The binder covers a surface of deoxynucleotide monophosphate kinase, from Pseudomonadota, formed by the edge of a beta sheet, an adjacent helix and nearby loops. All structures and binding outcomes here are computational predictions, and none has been measured.

Target sequence: MLIGITGPAFSGKDTIANHLCWSHGFSCEAFADPLRDGLSSLFGLLPHHFDAKHKETVIEWIGKSPRELLQTLGTQWGRDLVNRQIWCRHMHRRLQEYQDNWAASVVIPDVRFVDEARFIHSHGGVIWRVIRPGAETTAHSDHTSEQEQQRIVADSLLINDGTIQELQRAVDSAQRALESDPHSPRFVAA

Starting sequence of the 89-residue minibinder: RVYAATLKARGGKFYAFIERVAENGEYSPPVKKESDDIDDIADQVLDEIGAPPSVYDEYRRILRDVFEFLAKNSSDDTDKSPLIVFPQR

Computed backbone of the complex, before any changes:
């Protein structure tokens, strides 16, 4: 199975992805993984720099936050200067590692653009949208990215207005529905 | 328990296929709802899942938004039937 997750910041996307990995044997492949690895090599950033507590904090000697570094590397350099499709092409090459195991299950937790969602659909995947009532009132949301995210065609919507355990149960139900549906697309590394 | 609704818009009508998932993973047979009025179909879904007053207006807005999107994208190229999973209450 191939599942892409979209939704606003702080909507519970990481909770969903972690639950799929821990309870359903999914492997996690984020679009941002090569960006985080690159920034770690370039600037010595550690995993905690990318967590929610530190991602917005300006790193004094750089003059930018980890979020700003990810955005400029991913969009202004990668998509705008290198190739509009570069991170999808990078993901395609990573998904080829699962080519010999059609039963492999992969979750992509950071779908933000329509072309990323189309890429996932073209590989036989599905898009899950998480909705957390009130999440749109979060300061620091990128209005342009948020508007494009809303244009993504989602196959399932998960409502996160309760506890972590309630969200995890919704994930179990949605995963079970996907596995049981005879019309569900099957993951194929193209 | 957990309710899931498959939503569809076709031919000026709105459809919902509502399933209940028990804790043991057993699915109920789908309950079909249909209407030519977007507010009516949203209310039928909420009544079927037993949405409490505290979330009713918010879930109604979510359902209306999905049905509006489906109606605007009624071409065969976008013939998708999204599934909404409502949390256990």
């Amino acid at each position: 199975m191939l599942i892409g997750i979209t939704g606003p910041a702080f909507s519970g996307k990481d909770t969903i992805a972690n639950h799929l990995c821990w309870s359903h044997g999914f492997s996690c492949e984020a679009f941002a993984d090569p960006l985080r690895d690159g920034l770690s090599s370039l600037f010595g950033l550690l995993p905690h720099h990318f967590d929610a507590k530190h991602k917005e904090t300006v790193i004094e000697w750089i003059g930018k936050s980890p979020r700003e570094l990810l955005q400029t590397l991913g969009t202004q350099w990668g998509r705008d200067l290198v190739n509009r499709q570069i991170w999808c092409r990078h993901m395609h090459r990573r998904l080829q590692e699962y080519q010999d195991n059609w039963a492999a299950s992969v979750v992509i937790p950071d779908v933000r653009f329509v072309d990323e969602a189309r890429f996932i659909h073209s590989h036989g995947g599905v898009i899950w949208r998480v909705i957390r009532p009130g999440a749109e009132t979060t300061a620091h949301s990128d209005h342009t990215s948020e508007q494009e995210q809303q244009r993504i065609v989602a196959d399932s919507l998960l409502i996160n207005d309760g506890t972590i355990q309630e969200l995890q149960r919704a994930v179990d139900s949605a995963q079970r529905a996907l596995e049981s549906d005879p019309h569900s697309p099957r993951f194929v590394a193209a | 328990r957990v309710y899931a609704a498959t939503l569809k818009a076709r031919g000026g009508k709105f459809y919902a296929f509502i399933e209940r998932v028990a804790e043991n993973g057993e699915y109920s047979p789908p309950v079909k709802k249909e209407s030519d009025d977007i507010d009516d179909i949203a209310d039928q879904v909420l009544d079927e899942i037993g949405a409490p007053p505290s979330v009713y207006d918010e879930y109604r807005r979510i359902l209306r938004d999905v049905f509006e999107f489906l109606a605007k994208n009624s071409s065969d190229d976008t013939d998708k039937s999204p599934l909404i999973v409502f949390p256990q209450r």

The binder's fourth strand pairs with the target's strand around Leu157 and Ile159, and its second helix lies over target Ile131, Pro133 and Ile159. Each variant is built on, and compared with, the best design so far, called the reference.

The swap I62M is predicted to be strongly deleterious. In the binder's second helix, Ile62 rests against target Ile131 and Ile159; with methionine, the binder cannot be placed reliably. Both side chains are hydrophobic, so this patch probably needs isoleucine's compact, branched shape.

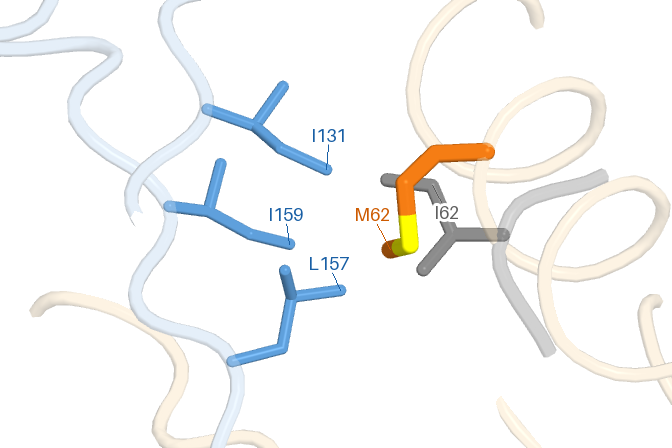
I62M beside target Ile131, Leu157 and Ile159, with the old side chain gray, the new one orange and target residues blue. Each close-up shows one of several predicted models, with close polar atoms joined by dashes; the discussion ignores those that don't recur across predictions.

E58K, in the same helix, is predicted to be deleterious. Binder Glu58 lies against target Pro133, whereas the lysine variant has no dependable bound structure. The charge reversal may be responsible, though no lost salt bridge accounts for it.

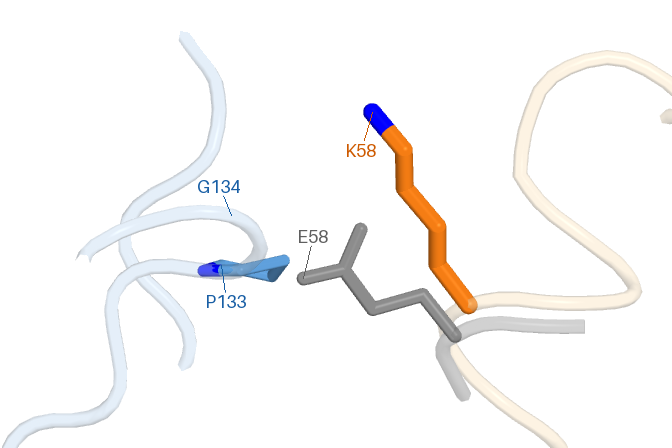
E58K with target Pro133 and Gly134.

For R89T, the prediction is strongly deleterious. Arg89, the binder's terminal residue, forms a salt bridge with target Asp161. Short, uncharged threonine cannot replace that pairing, which may be why the binder's placement becomes uncertain. The starting design remains the reference.

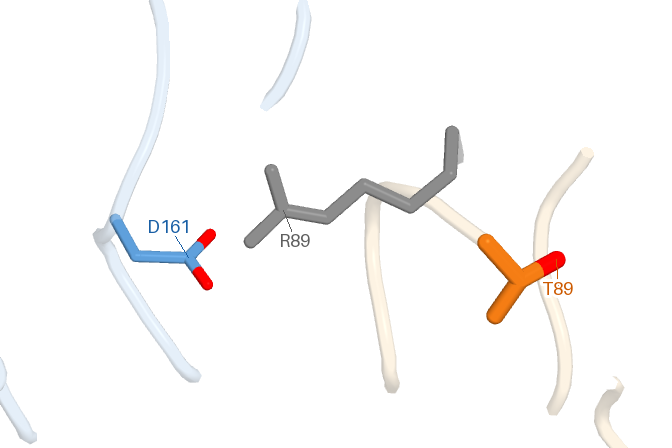
R89T with target Asp161.

A4M is predicted to be beneficial. Ala4, in the binder's first strand, has no consistent contact, but methionine reaches Ser173 and Ala177 on the target helix. Its long, flexible side chain plausibly fills space above these small residues. Binder Val2 also gains target Ser173 and binder Gln88 settles against target Arg169, while binder Val85 loses target Ala174. This variant becomes the reference.

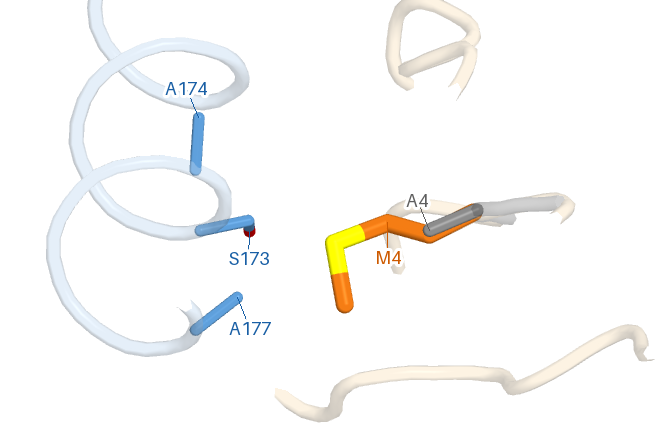
A4M with target Ser173, Ala174 and Ala177.

Prediction rates P87V as strongly beneficial. Pro87, in the binder's fourth strand, simply leans on target Ile159. Valine makes backbone hydrogen bonds with target Ile159, Asp161 and Gly162, and nestles against Gly162, Glu166 and Leu167. Proline has no amide hydrogen to donate, so replacing it probably lets the strand pairing extend.

The binder also shifts: its Arg1 and Val2 meet target Glu166, and its Glu23 meets target Arg169. It gives up the contacts of Val2 with target Ser173 and Met4 with target Ala177, along with Tyr59's hydrogen bond to target Asp161. Val87 is carried forward.

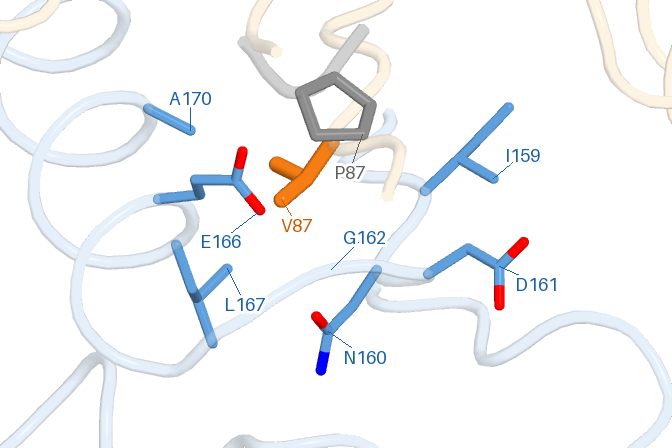
P87V with target Ile159, Asp161, Gly162, Glu166 and Leu167.

L83A is predicted to be deleterious. Leu83, also in the binder's fourth strand, pairs through its backbone with target Leu157 and touches target Ala174 with its side chain. Alanine keeps the pairing but falls short of Ala174, suggesting that this hydrophobic contact matters.

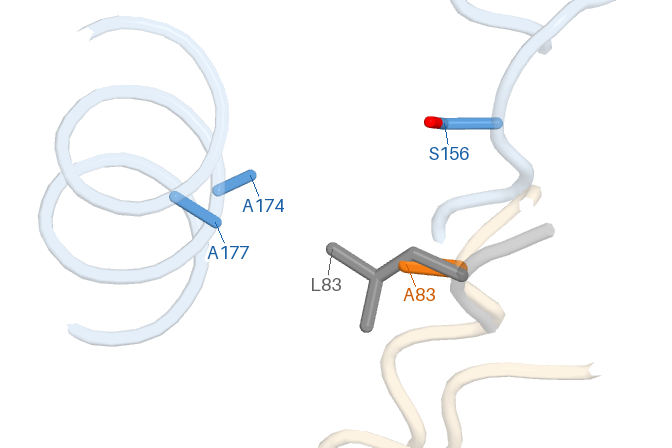
L83A with target Ser156, Ala174 and Ala177.

With V2W, the predicted effect is strongly deleterious. Val2, in the binder's first strand, fits against target Glu166 and Ala170; tryptophan sits against Arg169 and Ala170 instead. Binder Glu23, Tyr27 and Val55 lose contacts with target Arg169, Ser173 and Pro133, respectively. The bulky ring seems to disturb how the whole binder sits.

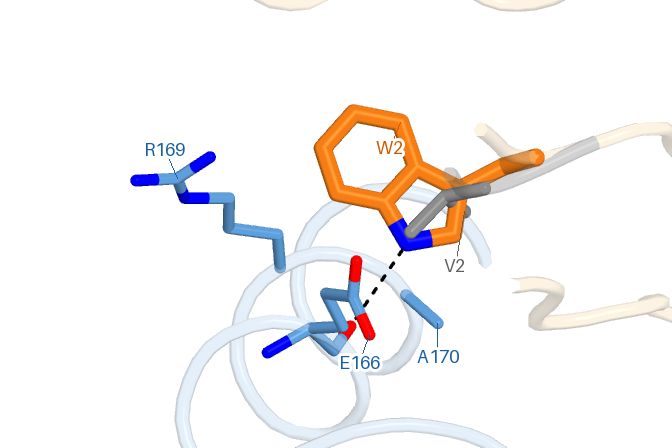
V2W with target Glu166, Arg169 and Ala170.

The pair N73R+L83P is predicted to be strongly deleterious. In the binder's second helix, Asn73 has no lasting contact, and arginine only grazes target Pro185 and Arg186. Binder Pro83 brushes target Ser156 and Leu157, losing both leucine's backbone bonding to Leu157 and its contact with Ala174. Broken strand pairing is a plausible cause, but the two swaps cannot be separated.

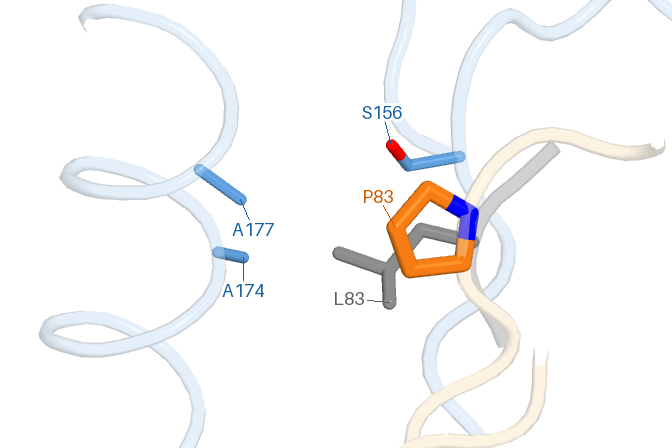
L83P with target Ser156, Ala174 and Ala177.

P82M+Q88H, both in the binder's fourth strand, is predicted to be beneficial. Pro82 hardly reaches target Asp155 and Pro185, whereas methionine lies against Asp155 and Leu157. His88, like the glutamine before it, only skims target Asp161, Gly162 and Glu166. Binder Gly25 gains a backbone hydrogen bond to target Arg176, and binder Arg89 loses one to target Asp161. Methionine's added hydrophobic contact may help, but neither swap is tested alone. Both enter the reference.

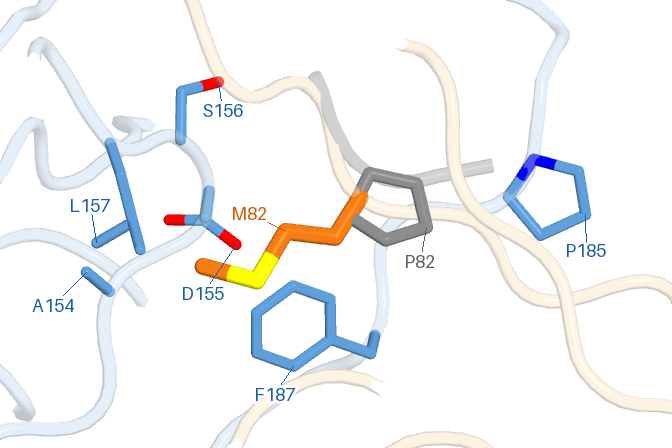
P82M with target Asp155, Ser156, Leu157 and Pro185.

E58D comes out neutral in the prediction. Binder Glu58 now both touches target Pro133 and hydrogen-bonds to the backbone of target Gly134. The shorter aspartate scarcely reaches either, and binder Gly25 loses its bond to target Arg176. Given the lysine result, keeping the negative charge may matter more than these contacts. Glu58 stays.

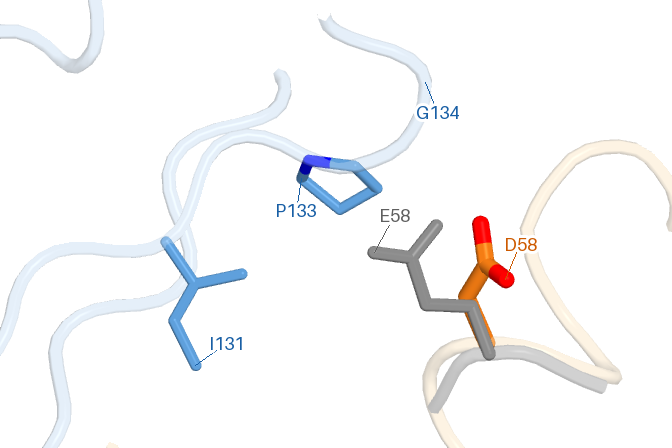
E58D with target Ile131, Pro133 and Gly134.

The combination E58Y+V87K is predicted to be strongly deleterious. It replaces the binder's acid beside target Pro133 and Gly134 with an aromatic ring, and puts a long, charged side chain where valine meets target Gly162, Glu166 and Leu167. No trustworthy bound arrangement emerges, and either swap or both could be responsible.

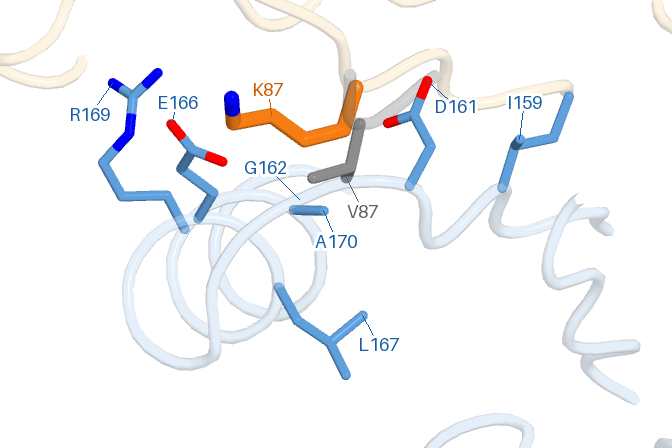
V87K with target Ile159, Gly162, Glu166 and Leu167.

A neutral effect is predicted for E23G. Glu23, in a binder loop, lies along target Arg169, while glycine makes only marginal contact; binder Gly25's bond to target Arg176 again disappears. Despite the opposite charges, the glutamate's contact with Arg169 appears to contribute little. The reference is unchanged.

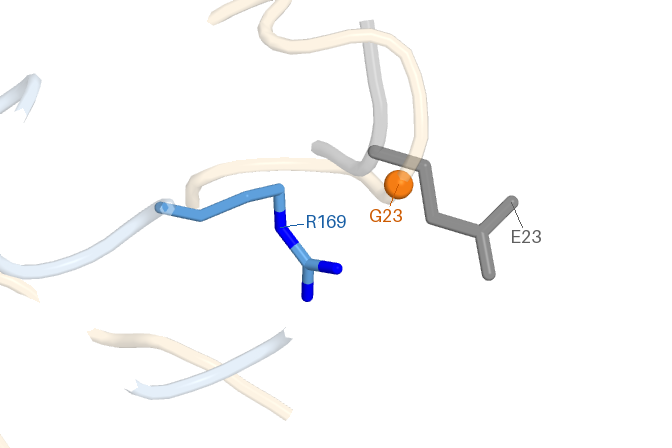
E23G with target Arg169.

V87I is predicted to be neutral. Isoleucine keeps the binder's backbone bonds to target Ile159, Asp161 and Gly162 and its contacts with Glu166 and Leu167. It trades side-chain contact with Gly162 for Ile159, Asn160 and Ala170, and binder Gly25 releases target Arg176. Either beta-branched hydrophobic residue seems to serve, since both suit a strand. Valine is retained.

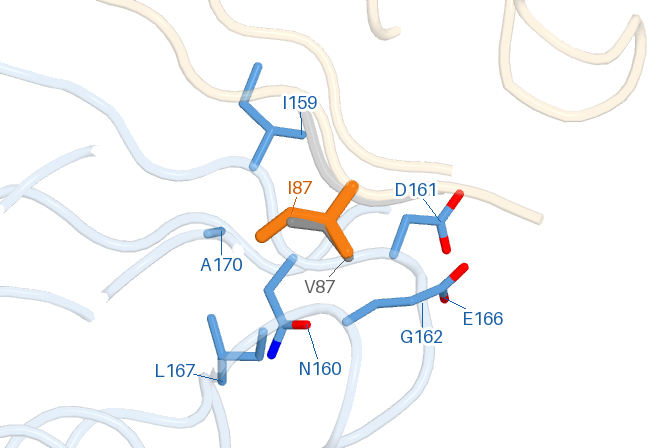
V87I with target Ile159, Asn160, Glu166, Leu167 and Ala170.

For V85A, the predicted outcome is beneficial. In the middle of the binder's fourth strand, both residues bond through the backbone to target Leu157 and Ile159, but valine touches target Ala170 and alanine touches Leu158. Binder Met4 gains target Ala174, and binder Tyr27 takes over from Gly25 in hydrogen-bonding to target Arg176, while binder Val21 loses target Arg169. The smaller side chain may let the surfaces settle together more comfortably. This is the new reference.

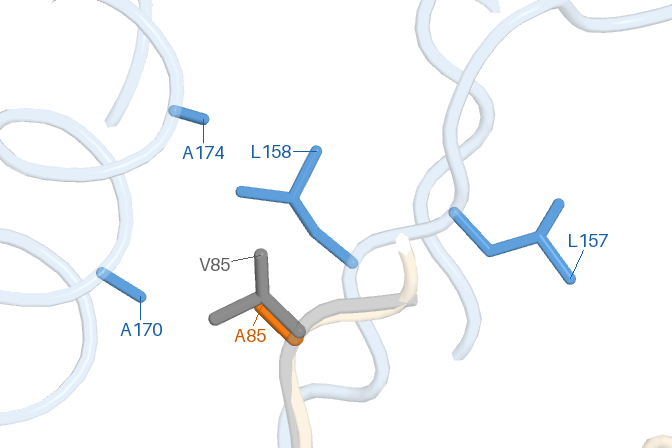
V85A with target Leu157, Leu158, Ala170 and Ala174.

L83F is predicted to be deleterious. Phenylalanine preserves leucine's backbone pairing with target Leu157 and contact with Ala174, and adds Ser156. Meanwhile, binder Met82 moves from target Leu157 to Ser156, and binder Tyr27 loses its bond to target Arg176. With alanine also disfavored, the site appears to prefer a medium-sized aliphatic side chain, so Leu83 stays.

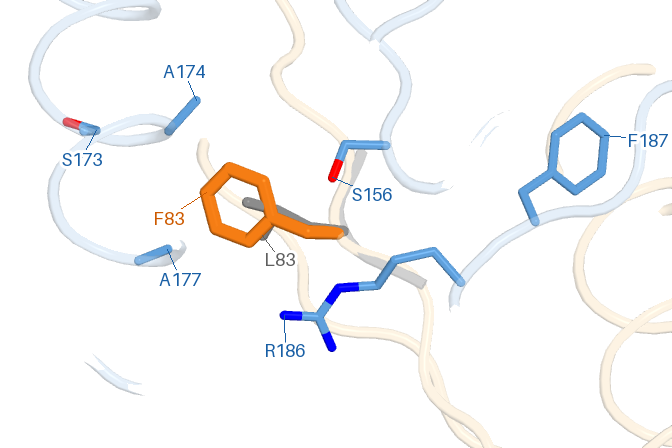
L83F with target Ser156, Ser173, Ala174 and Ala177.

The prediction for K80P is neutral. Neither lysine nor proline in this binder loop holds a steady contact with the target, and the swap is not kept. Binder Met82 and Tyr27 change just as they do with L83F, so those rearrangements alone are unlikely to explain phenylalanine's penalty.

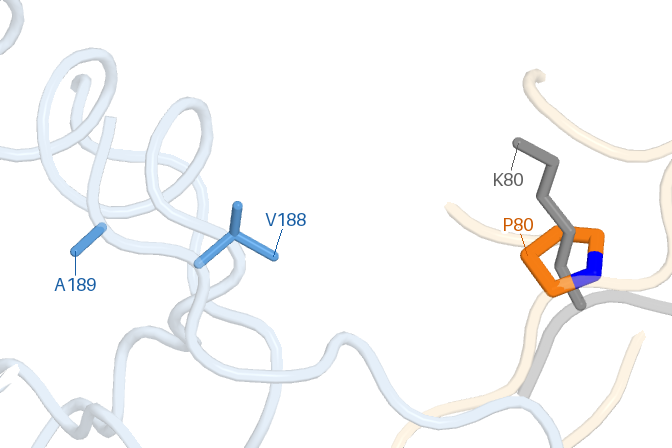
K80P with target Val188 and Ala189.

The best design carries A4M+P82M+V85A+P87V+Q88H. It is predicted to bind far better than the starting design, with a confidently modelled interface.

Final sequence: RVYMATLKARGGKFYAFIERVAENGEYSPPVKKESDDIDDIADQVLDEIGAPPSVYDEYRRILRDVFEFLAKNSSDDTDKSMLIAFVHR

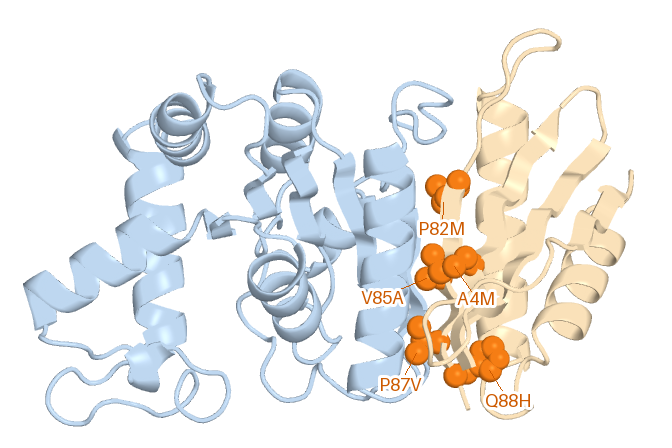
The final complex, with the target pale blue, the binder pale orange and side chains that differ from the start as orange spheres.

Above all, the predictions favor a binder strand, positions 83 to 87, that pairs with the target backbone from Leu157 to Gly162. Along it they favor leucine at 83 against target Ala174, small alanine at 85, and valine or isoleucine at 87 against target Glu166 and Leu167. Methionine at 82 and histidine at 88 are supported only as a pair.

On one side of this strand, the target helix is best met by compact valine at binder position 2 and longer methionine at 4. On the other, target Ile131 and Ile159 favor isoleucine at binder position 62, and the loop at target Pro133 suits an acidic residue at 58. Binder positions 23 and 80 appear more forgiving.

The predictions argue against proline within the paired stretch, most clearly at 87, and against tryptophan at 2, methionine at 62, lysine at 58, and alanine or phenylalanine at 83. They also favor arginine over threonine at 89, although that comparison comes from the starting design, whose salt bridge to target Asp161 is absent from the final modelled interface.